Editing a nanobody against an ester cyclase

The target is an ester cyclase from Pseudomonadota, possibly a single domain of it: MPTLQDVYLACLDCLNRQAFDELGTFVDDTVEHNGRPFGLSGYRDMLVNDFADIPDLRFEADILVSDANRIAARLSFDCTPKAAFMGLPVNGRKVQFCEHVFYEFGHNKIRRVWSVIDKAAIEHPLG

The starting nanobody, numbered sequentially along its chain, is: QVQLVESGGGLVQPGRSLRLSCAASGYSFLILKMAWYRQAPGKQRELVASITILGRTKYADSVKGRFTISRDNGKNTVYLQMNSLKPEDTAVYYCNVNSRDYWGQGTQVTVSS

Structure prediction before any mutation:
Amino acid sequence: MPTLQDVYLACLDCLNRQAFDELGTFVDDTVEHNGRPFGLSGYRDMLVNDFADIPDLRFEADILVSDANRIAARLSFDCTPKAAFMGLPVNGRKVQFCEHVFYEFGHNKIRRVWSVIDKAAIEHPLG
Amino acid sequence: QVQLVESGGGLVQPGRSLRLSCAASGYSFLILKMAWYRQAPGKQRELVASITILGRTKYADSVKGRFTISRDNGKNTVYLQMNSLKPEDTAVYYCNVNSRDYWGQGTQVTVSS
Repeated sequence: MPTLQDVYLACLDCLNRQAFDELGTFVDDTVEHNGRPFGLSGYRDMLVNDFADIPDLRFEADILVSDANRIAARLSFDCTPKAAFMGLPVNGRKVQFCEHVFYEFGHNKIRRVWSVIDKAAIEHPLG
Repeated sequence: QVQLVESGGGLVQPGRSLRLSCAASGYSFLILKMAWYRQAPGKQRELVASITILGRTKYADSVKGRFTISRDNGKNTVYLQMNSLKPEDTAVYYCNVNSRDYWGQGTQVTVSS
């Protein structure tokens, strides 16, 4: 049987392929993101918008830690937001940053996500 | 304890190709990144290429366009296809996992007429 980390890596691969119609394989219908009840459709819309804003967006995992039903991940990004990103005037410059995220899973699907992006890593090079 | 076994080295003429492989075993953790380094006599070990479990690659400038890194995630094996070999590529080649300071014996690549 695949491990929880294997399931999560398959989810990241799905995102990197922009296979958003397959997202329901990995994300529960009632998913919450940072305390908000996005649901699968809201979660999908967020990701679609992220890739629209950052066409070269690619998820890479630097650290994964897991227990029976949770994953903690350090994700790294090296990408080019077209315009403003997190309120910062990136405007087509290539930036490097990380995201620290906890996931809670139920029945091998993501149910809750707590995410923090390292905004300072984007802000410092901008000046 | 992780064991790294490199293979595929040898003596070849300039312009020829070699394919290196490395199998990682004895680990209890997920291998998120695999890499090839090389060390020529009297020089520091340097990164040649790396590949993440999700397929992102990086190459040293000196090998871009000539070398291709790949991995088989199901076997935790990393490969380095080395084309258009030059005498400057002569070194012991080492594989590496998750950027740890842990090294096997390596495999010697010698490019000379």

Every structure and every effect on binding described here is a computer prediction, not a measurement.

Would p.Ile53Tyr + p.Leu54Arg + p.Arg56Asp make the binder better? Probably not; it looks worse. In the parent, the best design so far, these CDR2 residues meet the target's Leu9, Leu12 and Glu60, and binder Arg56 forms a salt bridge with target Asp78. The mutant cannot be placed reliably. An aspartate facing acidic residues may be repelled, though any of the edits could be responsible.

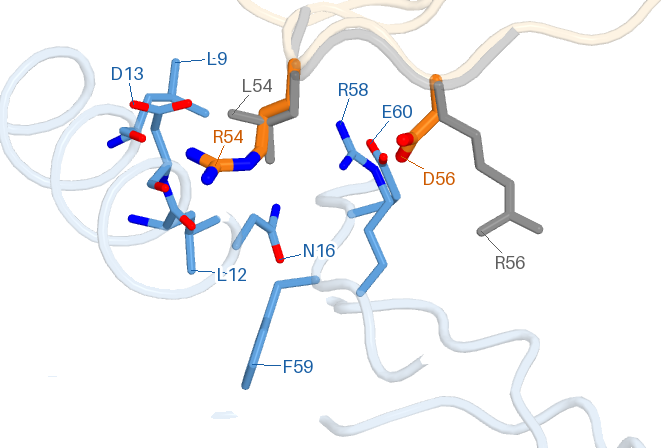
p.Leu54Arg and p.Arg56Asp overlaid on the parent's pose near target Leu12, Arg58 and Glu60, with old side chains gray, new ones orange and target residues blue. Only one of the repeated predictions is pictured each time, with dashes for its possible hydrogen bonds; only those that persist from model to model count as bonds in the text.

Would p.Leu32Val + p.Leu54Gly + p.Gly55Asn hurt the binder's grip? Yes, it is predicted to weaken binding. Binder Leu32, in CDR1, lies against the target strand from Asp62 to Leu64, Leu54 covers target Leu12, and Gly55 only grazes target Arg58. The mutant's position is uncertain, perhaps because shrinking both leucines removes hydrophobic surface.

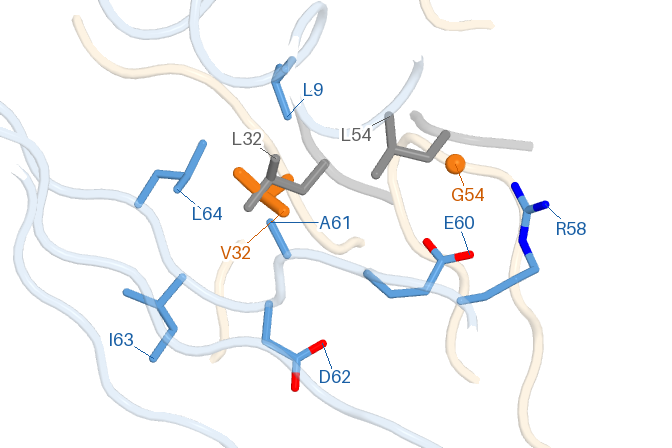
p.Leu32Val and p.Leu54Gly near target Leu9, Glu60 and Leu64.

Is p.Leu30Ile + p.Ile53Tyr + p.Leu54Asn a gain-of-affinity combination? No, predicted affinity falls. The binder's original residues rest against Gln5, Leu9 and Leu12 on a target helix. No dependable pose emerges for the mutant, but tyrosine may crowd that helix, and polar asparagine seems a poor partner for Leu12.

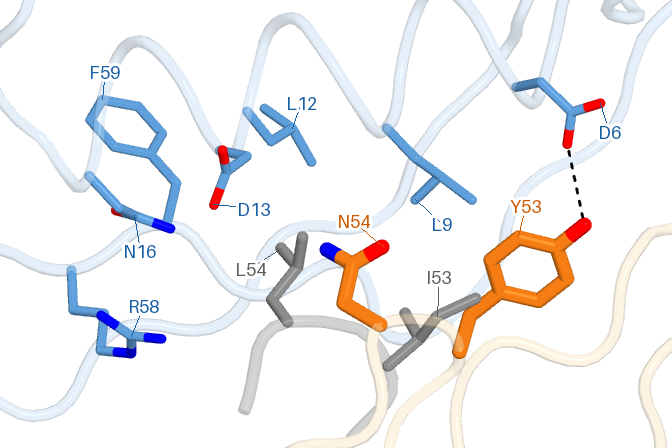
p.Leu54Asn and p.Ile53Tyr near target Leu9, Leu12 and Asp13.

Would p.Leu32His + p.Gly55Asp + p.Arg56Asn improve the binder? Probably not; it looks worse, and its docking is unresolved. The edits give up the leucine against target Ile63 and Leu64 and the arginine paired with target Asp78. They also add negative charge to a loop facing target Glu60, which may be unwelcome.

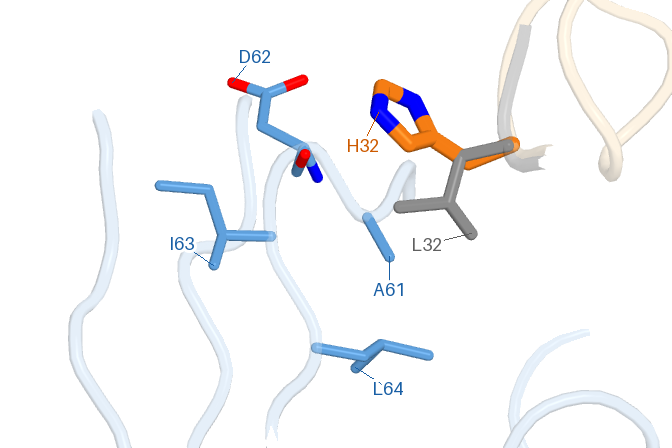
p.Leu32His overlaid on the parent's pose beside target Ala61 to Leu64.

Would p.Thr52Pro hurt the grip? No, it is predicted to improve it, and this mutant becomes the parent. Proline stays against target Glu60 but cannot keep threonine's hydrogen bond to it. Binder Arg56 gains a hydrogen bond to the backbone of target Asp56, while Leu54 loses its backbone bond to target Arg58, and both stop packing against Glu60. These contacts hardly explain the gain; proline may stiffen CDR2 in a useful shape.

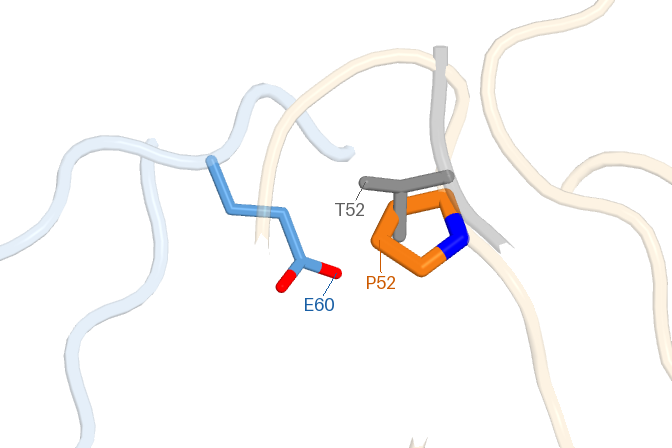
p.Thr52Pro beside target Glu60.

Does p.Leu32Phe + p.Ile53Glu + p.Gly55Ile raise affinity? No, predicted affinity drops sharply, with no trustworthy pose. In the parent, Leu32 and Ile53 both touch target Leu9, and Gly55 brushes target Phe59 and Glu60. Glutamate would bring charge to a greasy spot, and the other replacements may be too bulky.

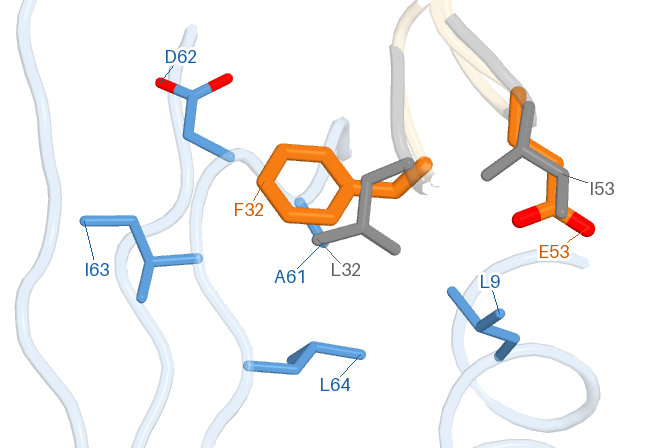
p.Leu32Phe and p.Ile53Glu overlaid on the parent's pose near target Leu9, Ile63 and Leu64.

Would p.Leu30His + p.Pro52Tyr + p.Ile53Leu make the binder better? Probably, yes, and all three edits carry forward. Binder His30 keeps leucine's contact with target Leu9 and adds hydrogen bonds to target Gln5 and Asp6. Tyr52 reaches beyond target Glu60 to hydrogen-bond with Asp62 and Ser76, while Leu53 stays on target Leu9. Elsewhere, the backbone of binder Leu54 bonds to Glu60, and Arg56 leaves target Asp56 and the like charge of target Arg58. Rings with polar groups seem to suit this mixed surface, although no edit can take sole credit.

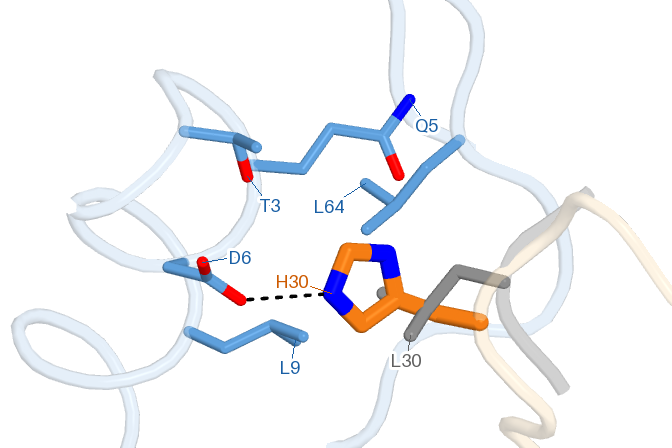
p.Leu30His near target Gln5, Asp6 and Leu9.

Would p.Leu54Phe + p.Ser99Gly + p.Arg100Gln loosen the grip? No, binding is expected to improve, so this is the new parent. Binder Phe54 meets the same target residues as leucine did, Leu12, Asp13 and Glu60, and the backbone of binder Leu53 gains a hydrogen bond to Glu60. Positions 99 and 100, in CDR3, make no lasting target contact before or after. The larger ring may fill its site better, but an indirect CDR3 effect remains possible.

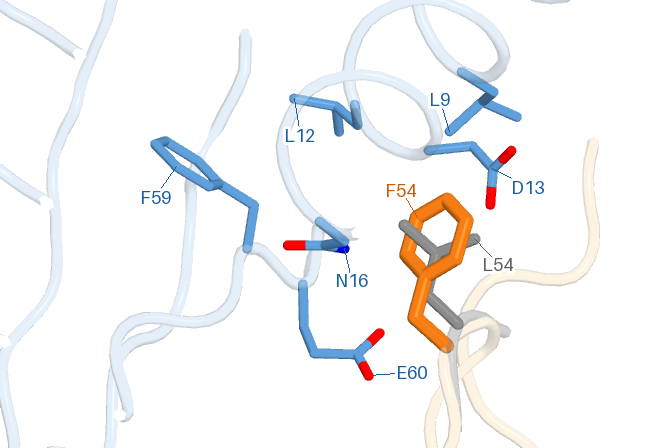
p.Leu54Phe near target Leu12, Asp13 and Glu60.

Is p.Leu32Ile + p.Leu53Thr + p.Arg56Gln a gain in affinity? No, the prediction is a large loss, and the mutant finds no clear placement. The parent's Arg56 now hydrogen-bonds to the target's Arg58 backbone and Ser76, and lies along Glu60, Phe77 and Asp78. Shorter, neutral glutamine may not span that site, and the other edits reshape the hydrophobic cover over target Leu9.

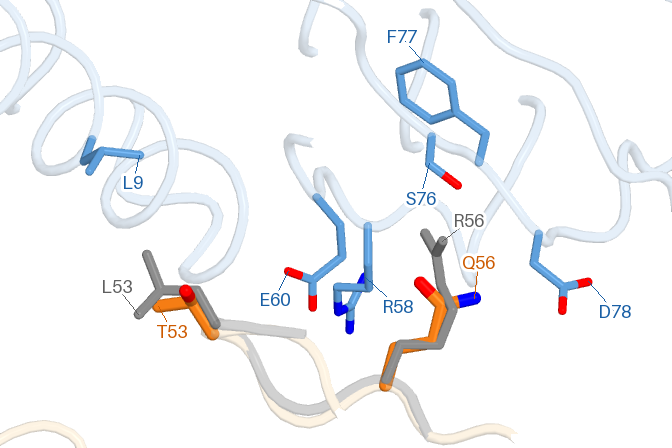
p.Arg56Gln and p.Leu53Thr overlaid on the parent's pose near target Leu9, Ser76 and Asp78.

Would p.Tyr52Met + p.Gly55Asp + p.Arg56Leu make a better binder? Probably not; it looks far worse, with no settled pose. Methionine cannot replace tyrosine's hydrogen bond to target Asp62, nor leucine the side-chain bonds of arginine. The aspartate may also be repelled by target Glu60, which the backbone of binder Gly55 bonds to in the parent.

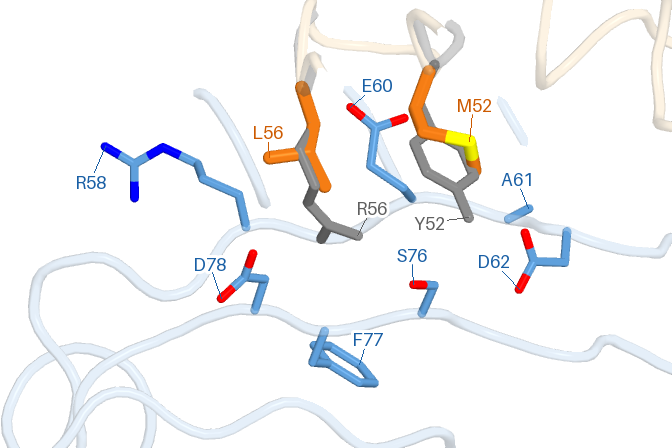
p.Arg56Leu and p.Tyr52Met overlaid on the parent's pose near target Glu60, Asp62 and Asp78.

Would p.Phe54Asn hurt the grip? Yes, predicted binding is much weaker, and the complex can no longer be modelled with confidence. This lone edit removes the ring lying across target Leu12, Asp13 and Glu60. Asparagine could in principle keep the backbone hydrogen bond, so the missing hydrophobic bulk is the likelier cause.

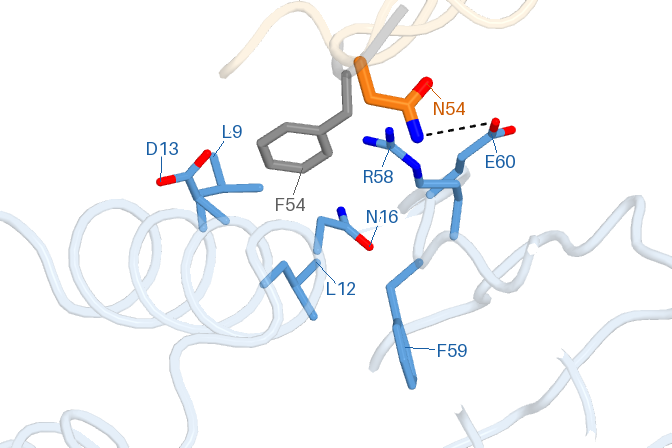
p.Phe54Asn near target Leu12, Asp13 and Glu60.

Does p.His30Arg + p.Tyr52Thr + p.Gly55Ser increase affinity? No, computed affinity falls steeply. Binder Arg30 forms a salt bridge with target Asp6 and still touches Leu9, but loses Gln5. Thr52 hydrogen-bonds to target Glu60 in place of Asp62, and binder positions 53, 55 and 56 lose their backbone bonds to Glu60. The new salt bridge apparently cannot make up for this loosening of CDR2.

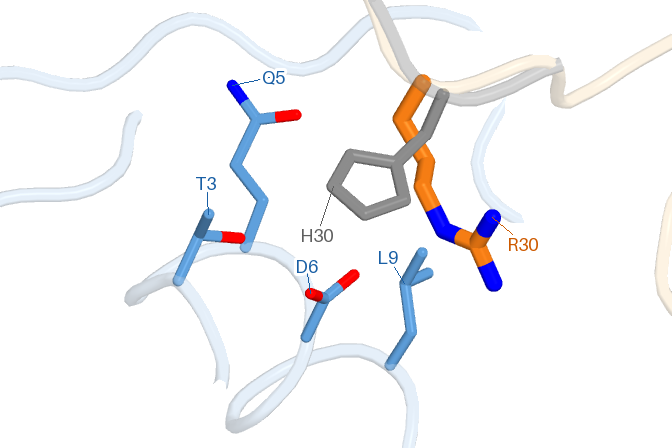
p.His30Arg near target Gln5, Asp6 and Leu9.

Would p.Leu32Phe + p.Gly55Ser + p.Arg56Asn improve the binder? Probably not; it looks much worse, and the binder shifts. Its Phe32 touches only target Leu9, losing the strand from Ala61 to Leu64, while Ser55 and Asn56 merely skim target Glu60. Binder His30 also loses its bonds to target Gln5 and Asp6. The ring may not fit where leucine did, though the loss of arginine could matter as much.

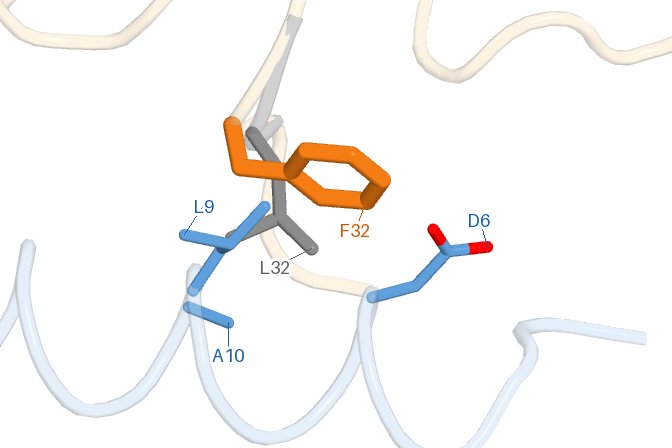
p.Leu32Phe near target Asp6, Leu9 and Ala10, with the parent overlaid on the mutant's pose.

Would p.Leu32Ala + p.Tyr52Asp + p.Arg56Phe weaken the grip? Yes, the predicted loss is large, and the pose is undetermined. Alanine probably leaves a gap between target Leu9 and Leu64. Aspartate would face the target's acidic Glu60 and Asp62, and phenylalanine lacks arginine's hydrogen-bond donors.

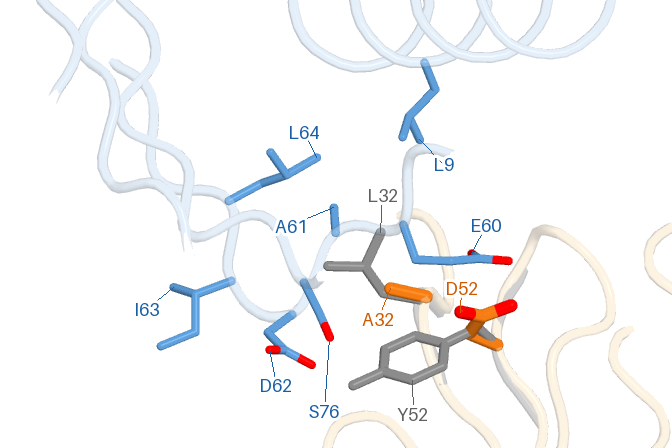
p.Leu32Ala and p.Tyr52Asp overlaid on the parent's pose near target Leu9, Glu60 and Asp62.

Is p.His30Ile + p.Tyr52Thr + p.Phe54Leu a gain-of-affinity combination? No, predicted affinity is far lower, with no convincing placement. Threonine and leucine served in the starting design, but here they replace rings that reach target Asp62 and Leu12. Isoleucine also cannot reproduce histidine's bonds to target Gln5 and Asp6, so several losses may add up.

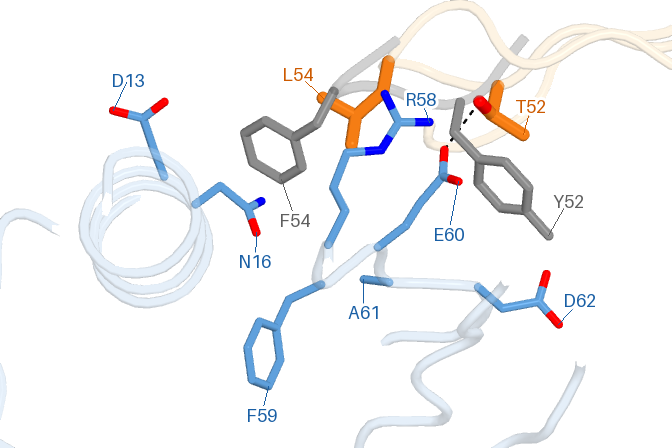
p.Phe54Leu and p.Tyr52Thr near target Asp13, Glu60 and Asp62.

Would p.His30Gly make the binder better? Probably not; it looks worse. Glycine makes a backbone hydrogen bond to target Gln5, but the bond to Asp6 and the packing against the helix, including Leu9, are gone. Since nothing else is edited, the histidine side chain itself appears to contribute.

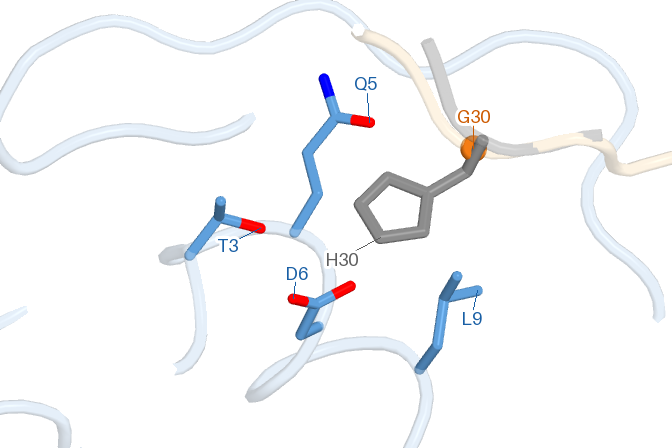
p.His30Gly near target Gln5, Asp6 and Leu9.

The best design carries p.Leu30His + p.Thr52Tyr + p.Ile53Leu + p.Leu54Phe + p.Ser99Gly + p.Arg100Gln. It is predicted to bind far better than the start, although confidence in its interface is only moderate.

Its sequence is: QVQLVESGGGLVQPGRSLRLSCAASGYSFHILKMAWYRQAPGKQRELVASIYLFGRTKYADSVKGRFTISRDNGKNTVYLQMNSLKPEDTAVYYCNVNGQDYWGQGTQVTVSS

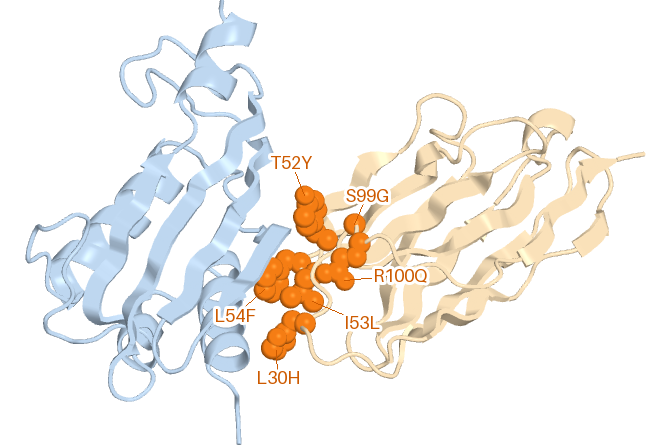
The final complex, with the target pale blue, the binder pale orange and side chains that differ from the start as orange spheres.

For this target, the predictions favor a binder that spans the helix around Leu9 and the strand around Glu60 with CDR1 and CDR2. On the helix side, they favor histidine at binder position 30 to bond with target Gln5 and Asp6, leucines at 32 and 53 around target Leu9, and a large hydrophobic residue at 54, preferably phenylalanine, over target Leu12. On the strand side, they favor tyrosine at 52 reaching target Asp62, glycine at 55, and arginine at 56 extending to target Ser76 and Asp78, with the backbone from 53 to 56 hydrogen-bonded to target Glu60.

The predictions disfavor acidic residues in CDR2, small or polar residues at 54, and replacing Leu32, Gly55 or Arg56. Only positions 30, 52 and 54 were ever edited alone, so the preferences elsewhere are more tentative.